# Tuning a nanobody against a deazaflavin-dependent oxidoreductase

The target, a nitroreductase family deazaflavin-dependent oxidoreductase from Actinomycetes: MTTLSPRHRIRNRIVILLHRLGLPSGPMYLLTVPGRATGRPRTTPVAPVLVDGTRYLVQAYPNADWVKNVRAAGHGILTRGRHAQPVNLVELPEPERAPILRAFPAQNPRGAGAFVRNGLVESESPEDFAAAAARCPLFRVTPR

The starting nanobody: EVQLVESGGGLVQAGGSLRLSCVASGIGANVNNMAWYRQPPGNERDWVATIWPGNTYYADSVKGRFTVSRDNAKNTLYLQMNSLEPEDTATYYCWDLVNNIWGQGTLVTVSS

Folding the sequences together gives this model.
């Protein structure tokens, strides 16, 4: 299973720094949530997908720290460049995930490619993404 | 553009109390998503408390002794510190999580 490497941690810190200087990369946002054990603010890059006017956060790794933190808190701050918005984050039940995952590859081709390269889905097809519904946590984003 | 100014620090005997204030000013200022941090002498900044709409969180070292609150009409964040101990000696900072702005800090010294 994937462990957090020093290069991955360095890349995330660079992305966060560039984002805060007003240089966001592609579709990336920053998500700040309370840590589930401490309540301490935690920031991570995320890439929302837009379906029928609603944003969703998708995670390929169900045990990612930010997923656990969002499950505990139900809210956070979603930031793009210098624009930040407090949001509610409501986890979708598994049966509702497939339509959202199906839409992901068209909206985030670089992210879809990363899913394939990391072995998370077999191809960039909408059907292969939809088939991953059971293992991909999804959160609906609404204004807080 | 948003500015934060902390106040209320000072010298207090162990077992005493202080209330810190953090006033937010400027266009778009509010105190909905705020945190308190502290920096003990010679140490790094460490988290104390966070207040979000509907939720508050505390570091284990201050639970039961410190209370964070806000007055939205005054754009002011408070930290009520009770049962102070020498280990609470630090410069206390407020942090605006939305705008990523820090105050200048206010010094708290707890004598034994």

The site is mostly β-strand. The nanobody's CDR2 lies against target residues Thr32 to Pro34 and His75 to Ile77, while CDR3 reaches Pro41, Ile77 and Ala84. From the framework, Trp47 covers target Thr38 to Pro41, and Asp46 forms a salt bridge with target Arg40. Numbering is sequential along each chain, with no antibody scheme.

All structures and substitution effects here come from computational prediction, not measurement. Each round modifies the incumbent, the best design so far.

## Round 1: Pro53Ile

Pro53Ile, in CDR2, is predicted to disfavor binding. The proline's backbone hydrogen-bonds to target Arg144, whereas the variant has no reliable pose. A β-branched residue may suit this loop poorly.

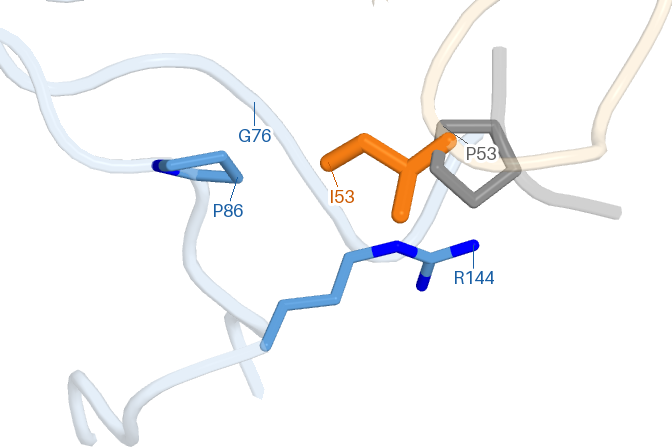
Pro53Ile beside target Gly76, Pro86 and Arg144, with the old side chain gray, the new one orange and target residues blue. In every panel, a dashed line is a polar contact in that particular model; the description keeps to bonds found in a majority of the models.

## Round 2: Trp52Leu and Val98Met

Together, Trp52Leu and Val98Met produce looser predicted binding. Trp52 in CDR2 spans target Thr32 to Pro34 and His75 to Ile77, and Val98 in CDR3 touches Ile77 and Ala84. The variant cannot be placed confidently. Leucine offers less surface than tryptophan, but either substitution could be responsible.

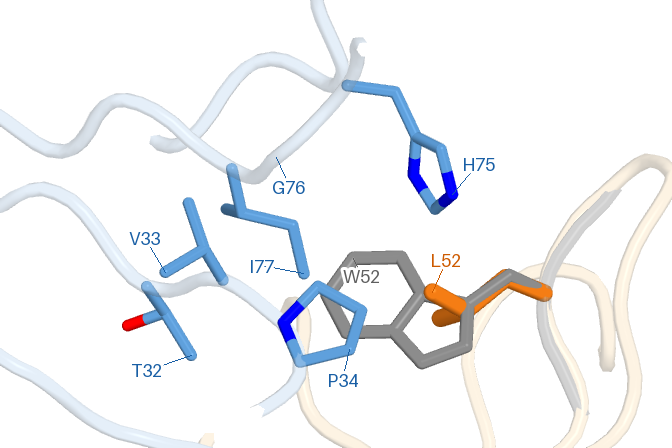
Trp52Leu, laid onto the earlier pose, with target Thr32 to Pro34 and His75 to Ile77.

## Round 3: Tyr57Trp

Tyr57Trp appears, in the model, to impair binding. This CDR2 tyrosine rests on target Pro34 and Gly39. With tryptophan the pose is uncertain, perhaps because the fused rings are too wide.

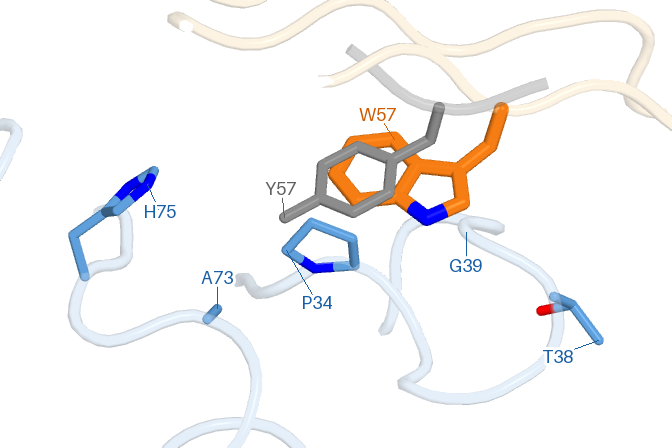
Tyr57Trp near target Pro34, Thr38 and Gly39.

## Round 4: Pro53Thr

The substitution is Pro53Thr, and the predicted outcome is a decline. Proline's backbone bond to target Arg144 gives way to an unresolved pose. Threonine is polar but branches like isoleucine, suggesting that shape is the problem.

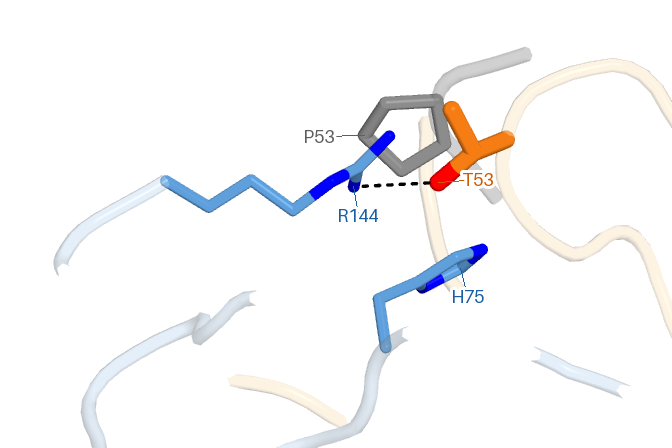
Pro53Thr near target His75 and Arg144.

## Round 5: Thr50Tyr

In the Thr50Tyr variant, the modelled bond with the target is weaker than the incumbent's. Thr50 in CDR2 only grazes target Gly39 and Pro41. No dependable pose emerges with tyrosine, whose rigid ring may not fit the gap.

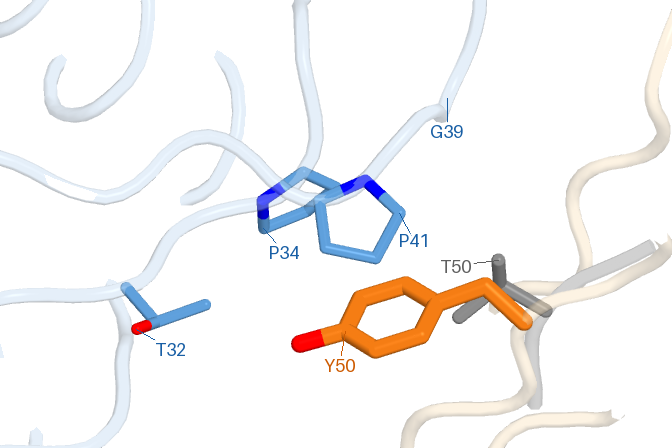
Thr50Tyr among target Thr32, Pro34, Gly39 and Pro41.

## Round 6: Val98Thr

Predicted binding after Val98Thr is worse than the incumbent's. Valine sits against target Ile77 and Ala84, while the variant's placement is unclear. Threonine swaps a methyl for a hydroxyl, probably a poor trade on a nonpolar patch.

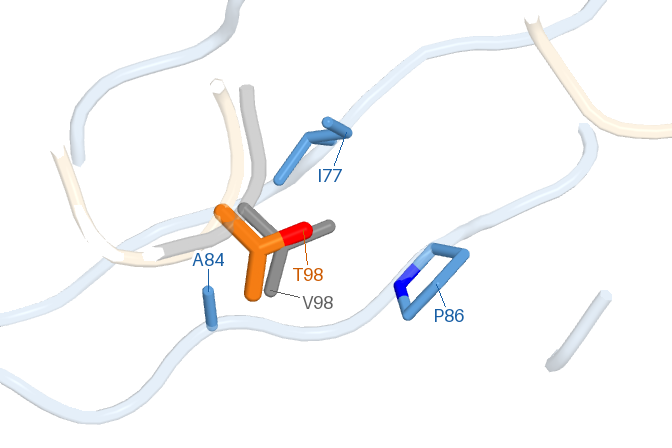
Val98Thr facing target Ile77, Ala84 and Pro86.

## Round 7: Asn33Leu

Asn33Leu, in CDR1, is predicted to disfavor binding. Asparagine touches target Ile77, yet the leucine variant finds no convincing pose. Matching a hydrophobic neighbor is apparently not enough, and the polar group may matter.

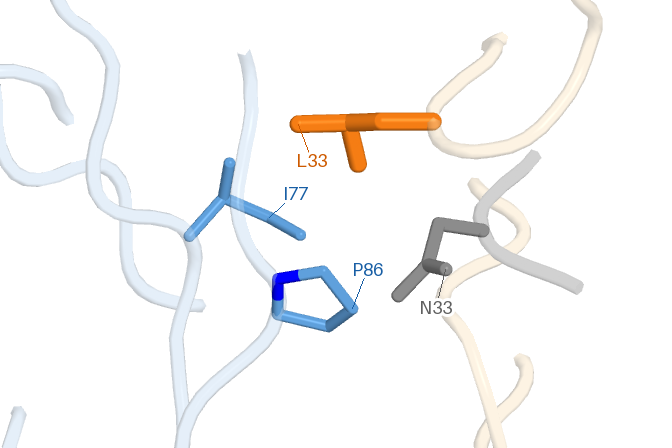
Asn33Leu near target Ile77 and Pro86.

## Round 8: Val98Leu

Val98Leu produces tighter predicted binding and becomes the incumbent. Leucine keeps target Ile77 and Ala84 and adds Gln85 and Pro86, so longer nonpolar reach is the likely benefit. Elsewhere, binder Thr50 gains a hydrogen bond to the backbone of target Gly39, and Pro53 loses its bond to Arg144.

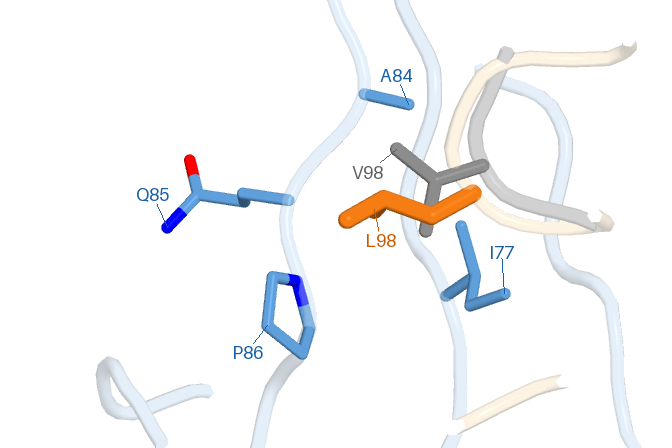
Val98Leu against target Ile77 and Ala84 to Pro86.

## Round 9: Trp52Gln and Pro53Gly

Trp52Gln with Pro53Gly appears to impair modelled binding severely. In the incumbent, both residues touch and hydrogen-bond to target His75, the proline through its backbone. The variant has no trustworthy pose. Losing tryptophan's broad packing is a plausible cause, though this round cannot separate the two.

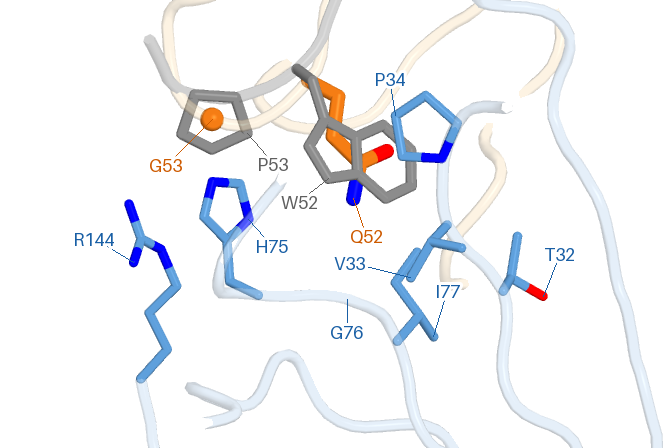
Trp52Gln and Pro53Gly, laid onto the earlier pose, with target Thr32 to Pro34, His75 to Ile77 and Arg144.

## Round 10: Leu97Val

CDR3 receives Leu97Val, and the predicted outcome is a steep decline. Leucine leans on target Pro41, while the valine variant cannot be located with confidence. The shorter side chain may fall short of that ring.

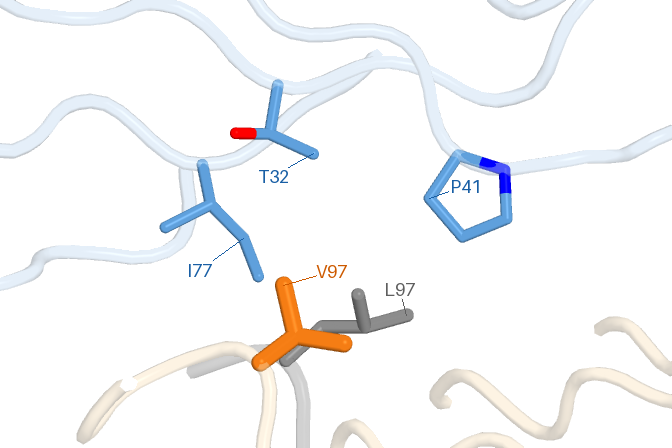
Leu97Val near target Thr32, Pro41 and Ile77.

## Round 11: Pro53Gly

With Pro53Gly alone, the predicted bond is stronger than the incumbent's, and the substitution is kept. Proline packed on target His75 and hydrogen-bonded to it, whereas glycine only brushes His75 and Arg144. The contacts therefore don't explain the gain, though a freer, less crowded loop might. This also implicates Trp52Gln in round 9.

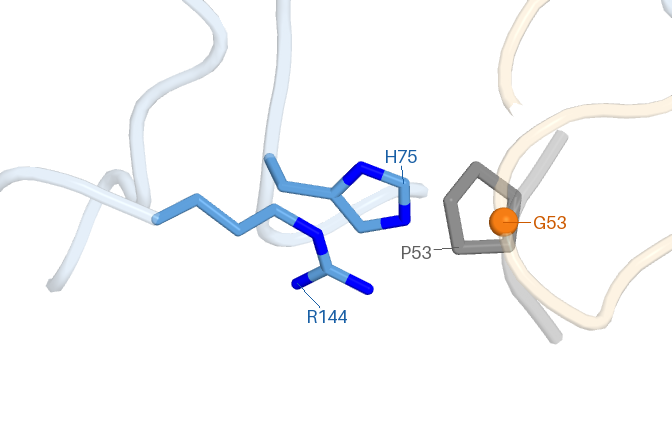
Pro53Gly beside target His75 and Arg144.

## Round 12: Asn33Tyr and Trp52Phe

Predicted binding after Asn33Tyr and Trp52Phe is better than the incumbent's, so both carry forward. Tyr33 keeps target Ile77, adds Pro86 and hydrogen-bonds to Arg144. Phe52 gives up Thr32 and a hydrogen bond to the His75 backbone but retains tryptophan's other packing. Neither is tested alone, so the credit belongs to the pair.

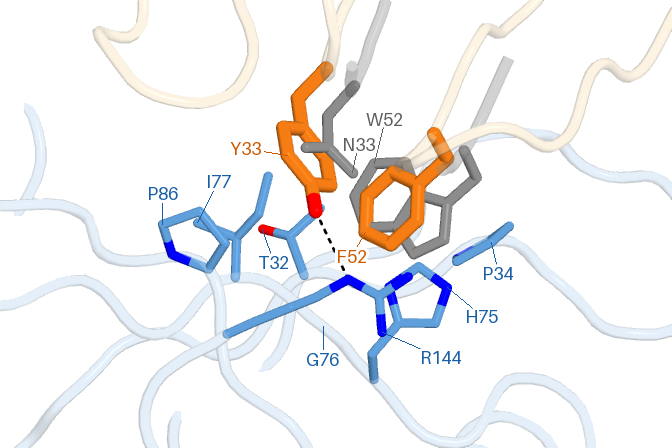
Asn33Tyr and Trp52Phe with target Pro34, His75 to Ile77, Pro86 and Arg144.

## Round 13: Thr50Gln

Thr50Gln has an essentially neutral influence on predicted binding, and threonine stays. Glutamine preserves the hydrogen bond to the target's Gly39 backbone and adds packing on Pro41. However, binder Trp95 loses Pro41 and Phe52 loses Val33, so the changes may cancel.

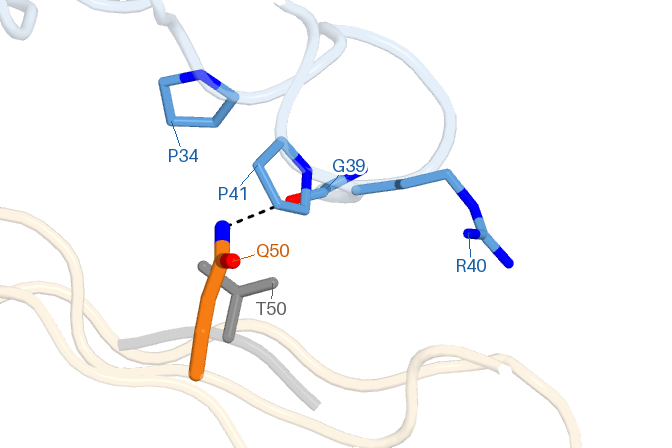
Thr50Gln beside target Pro34 and Gly39 to Pro41.

## Round 14: Phe52Ser

Phe52Ser produces far looser predicted binding. The ring covers target Val33, Pro34 and His75 to Ile77, and without it no clear pose is found. Serine is presumably too small and polar to bridge those segments.

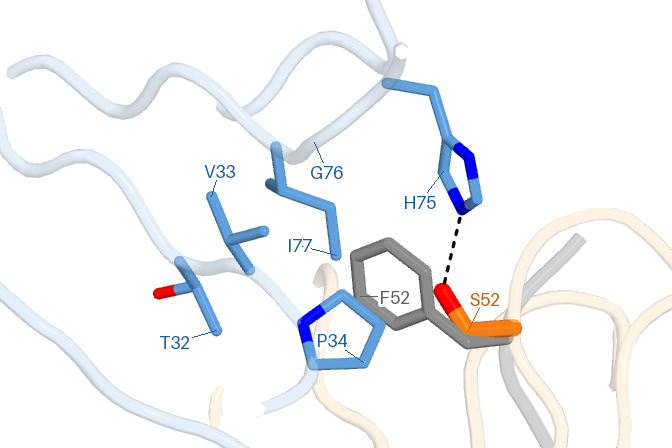
Phe52Ser facing target Thr32 to Pro34 and His75 to Ile77.

## Round 15: Tyr33Ile

Tyr33Ile appears, by prediction, to impair binding sharply, and leaves the pose in doubt. Isoleucine lacks both the ring that meets target Ile77 and Pro86 and a hydroxyl to offer Arg144. As in round 7, a purely aliphatic side chain seems inadequate.

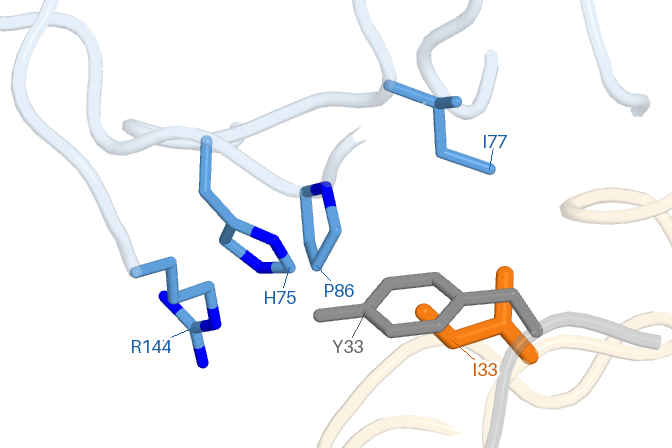
Tyr33Ile near target Ile77, Pro86 and Arg144.

## Round 16: Tyr57Phe

The substitution is Tyr57Phe, and the predicted outcome is little change, so tyrosine remains. Both rings lie on target Pro34 and Gly39, suggesting that the hydroxyl contributes little.

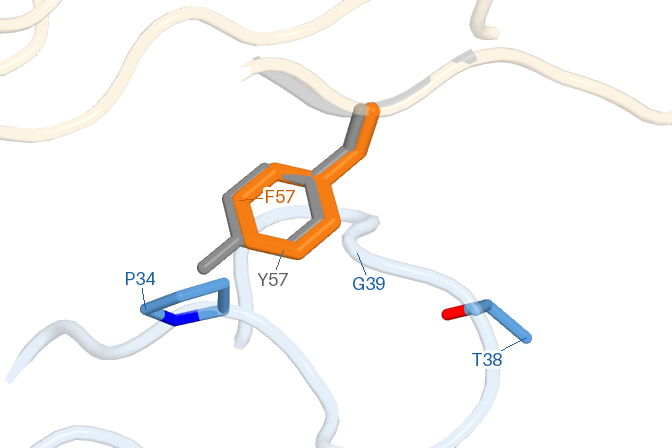
Tyr57Phe against target Pro34, Thr38 and Gly39.

## Round 17: Tyr57Val and Leu98Tyr

With Tyr57Val and Leu98Tyr, the modelled bond is much weaker than the incumbent's, and no firm pose results. Valine removes the ring from target Pro34 and Gly39, while tyrosine may crowd leucine's place on Ile77, Ala84 and Pro86. Either or both could be at fault.

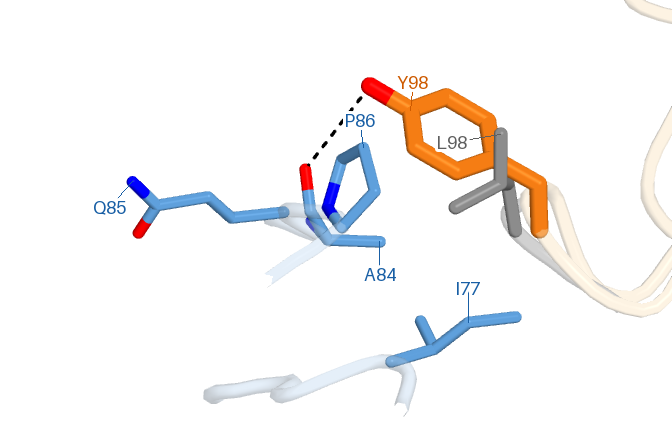
Leu98Tyr facing target Ile77 and Ala84 to Pro86.

## Round 18: Asn30Ser

Predicted binding after Asn30Ser is about on par with the incumbent's, which stays. Neither residue at this CDR1 position makes lasting contact with the target, which probably explains the indifference.

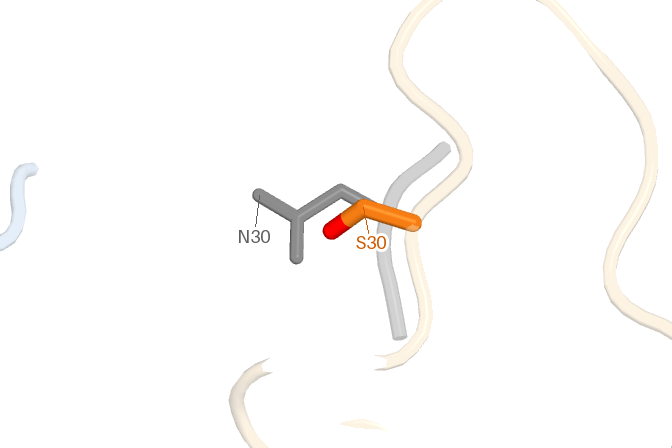
Asn30Ser, with no target residue close enough to draw.

## The resulting design

The best design overall comes from round 12 and carries Asn33Tyr, Trp52Phe, Pro53Gly and Val98Leu. Its predicted binding is far better than the starting nanobody's, although confidence in the modelled interface is only moderate.

Its sequence: EVQLVESGGGLVQAGGSLRLSCVASGIGANVNYMAWYRQPPGNERDWVATIFGGNTYYADSVKGRFTVSRDNAKNTLYLQMNSLEPEDTATYYCWDLLNNIWGQGTLVTVSS

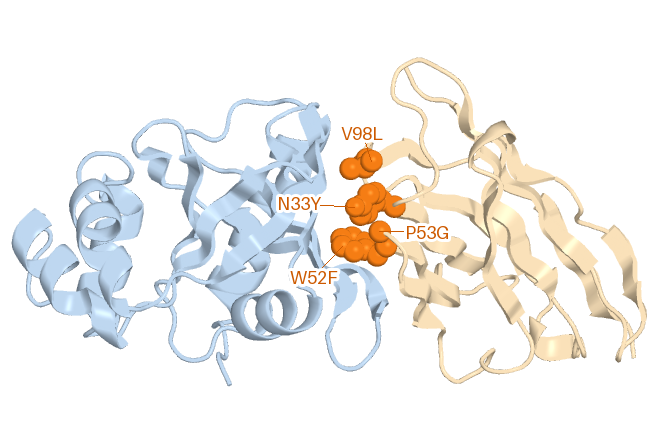
The final complex, with the target pale blue, the binder pale orange and side chains that differ from the start as orange spheres.

## What this target wants

The predictions favor broad hydrophobic packing with a few well-placed polar contacts. Binder position 52 wants an aromatic ring across target Val33, Pro34 and His75 to Ile77. With phenylalanine there, position 33 does well with tyrosine, which covers Ile77 and Pro86 and bonds to Arg144. Leucine suits both 97, on target Pro41, and 98, on Ile77, Ala84 and Pro86.

Position 57 takes tyrosine or phenylalanine over target Pro34 and Gly39. Position 50 accepts threonine or glutamine for bonding to the Gly39 backbone, and 53 does best as glycine. Binder Asp46, Trp47, Trp95 and Asn100 also contact the target, around Arg40, Pro41 and helical Arg20, but their importance is untested.

The predictions argue against β-branched residues at 53, leucine or isoleucine at 33, serine and probably glutamine at 52, valine at 97 and threonine at 98. They also disfavor extra ring bulk, whether tyrosine at 50 or tryptophan at 57.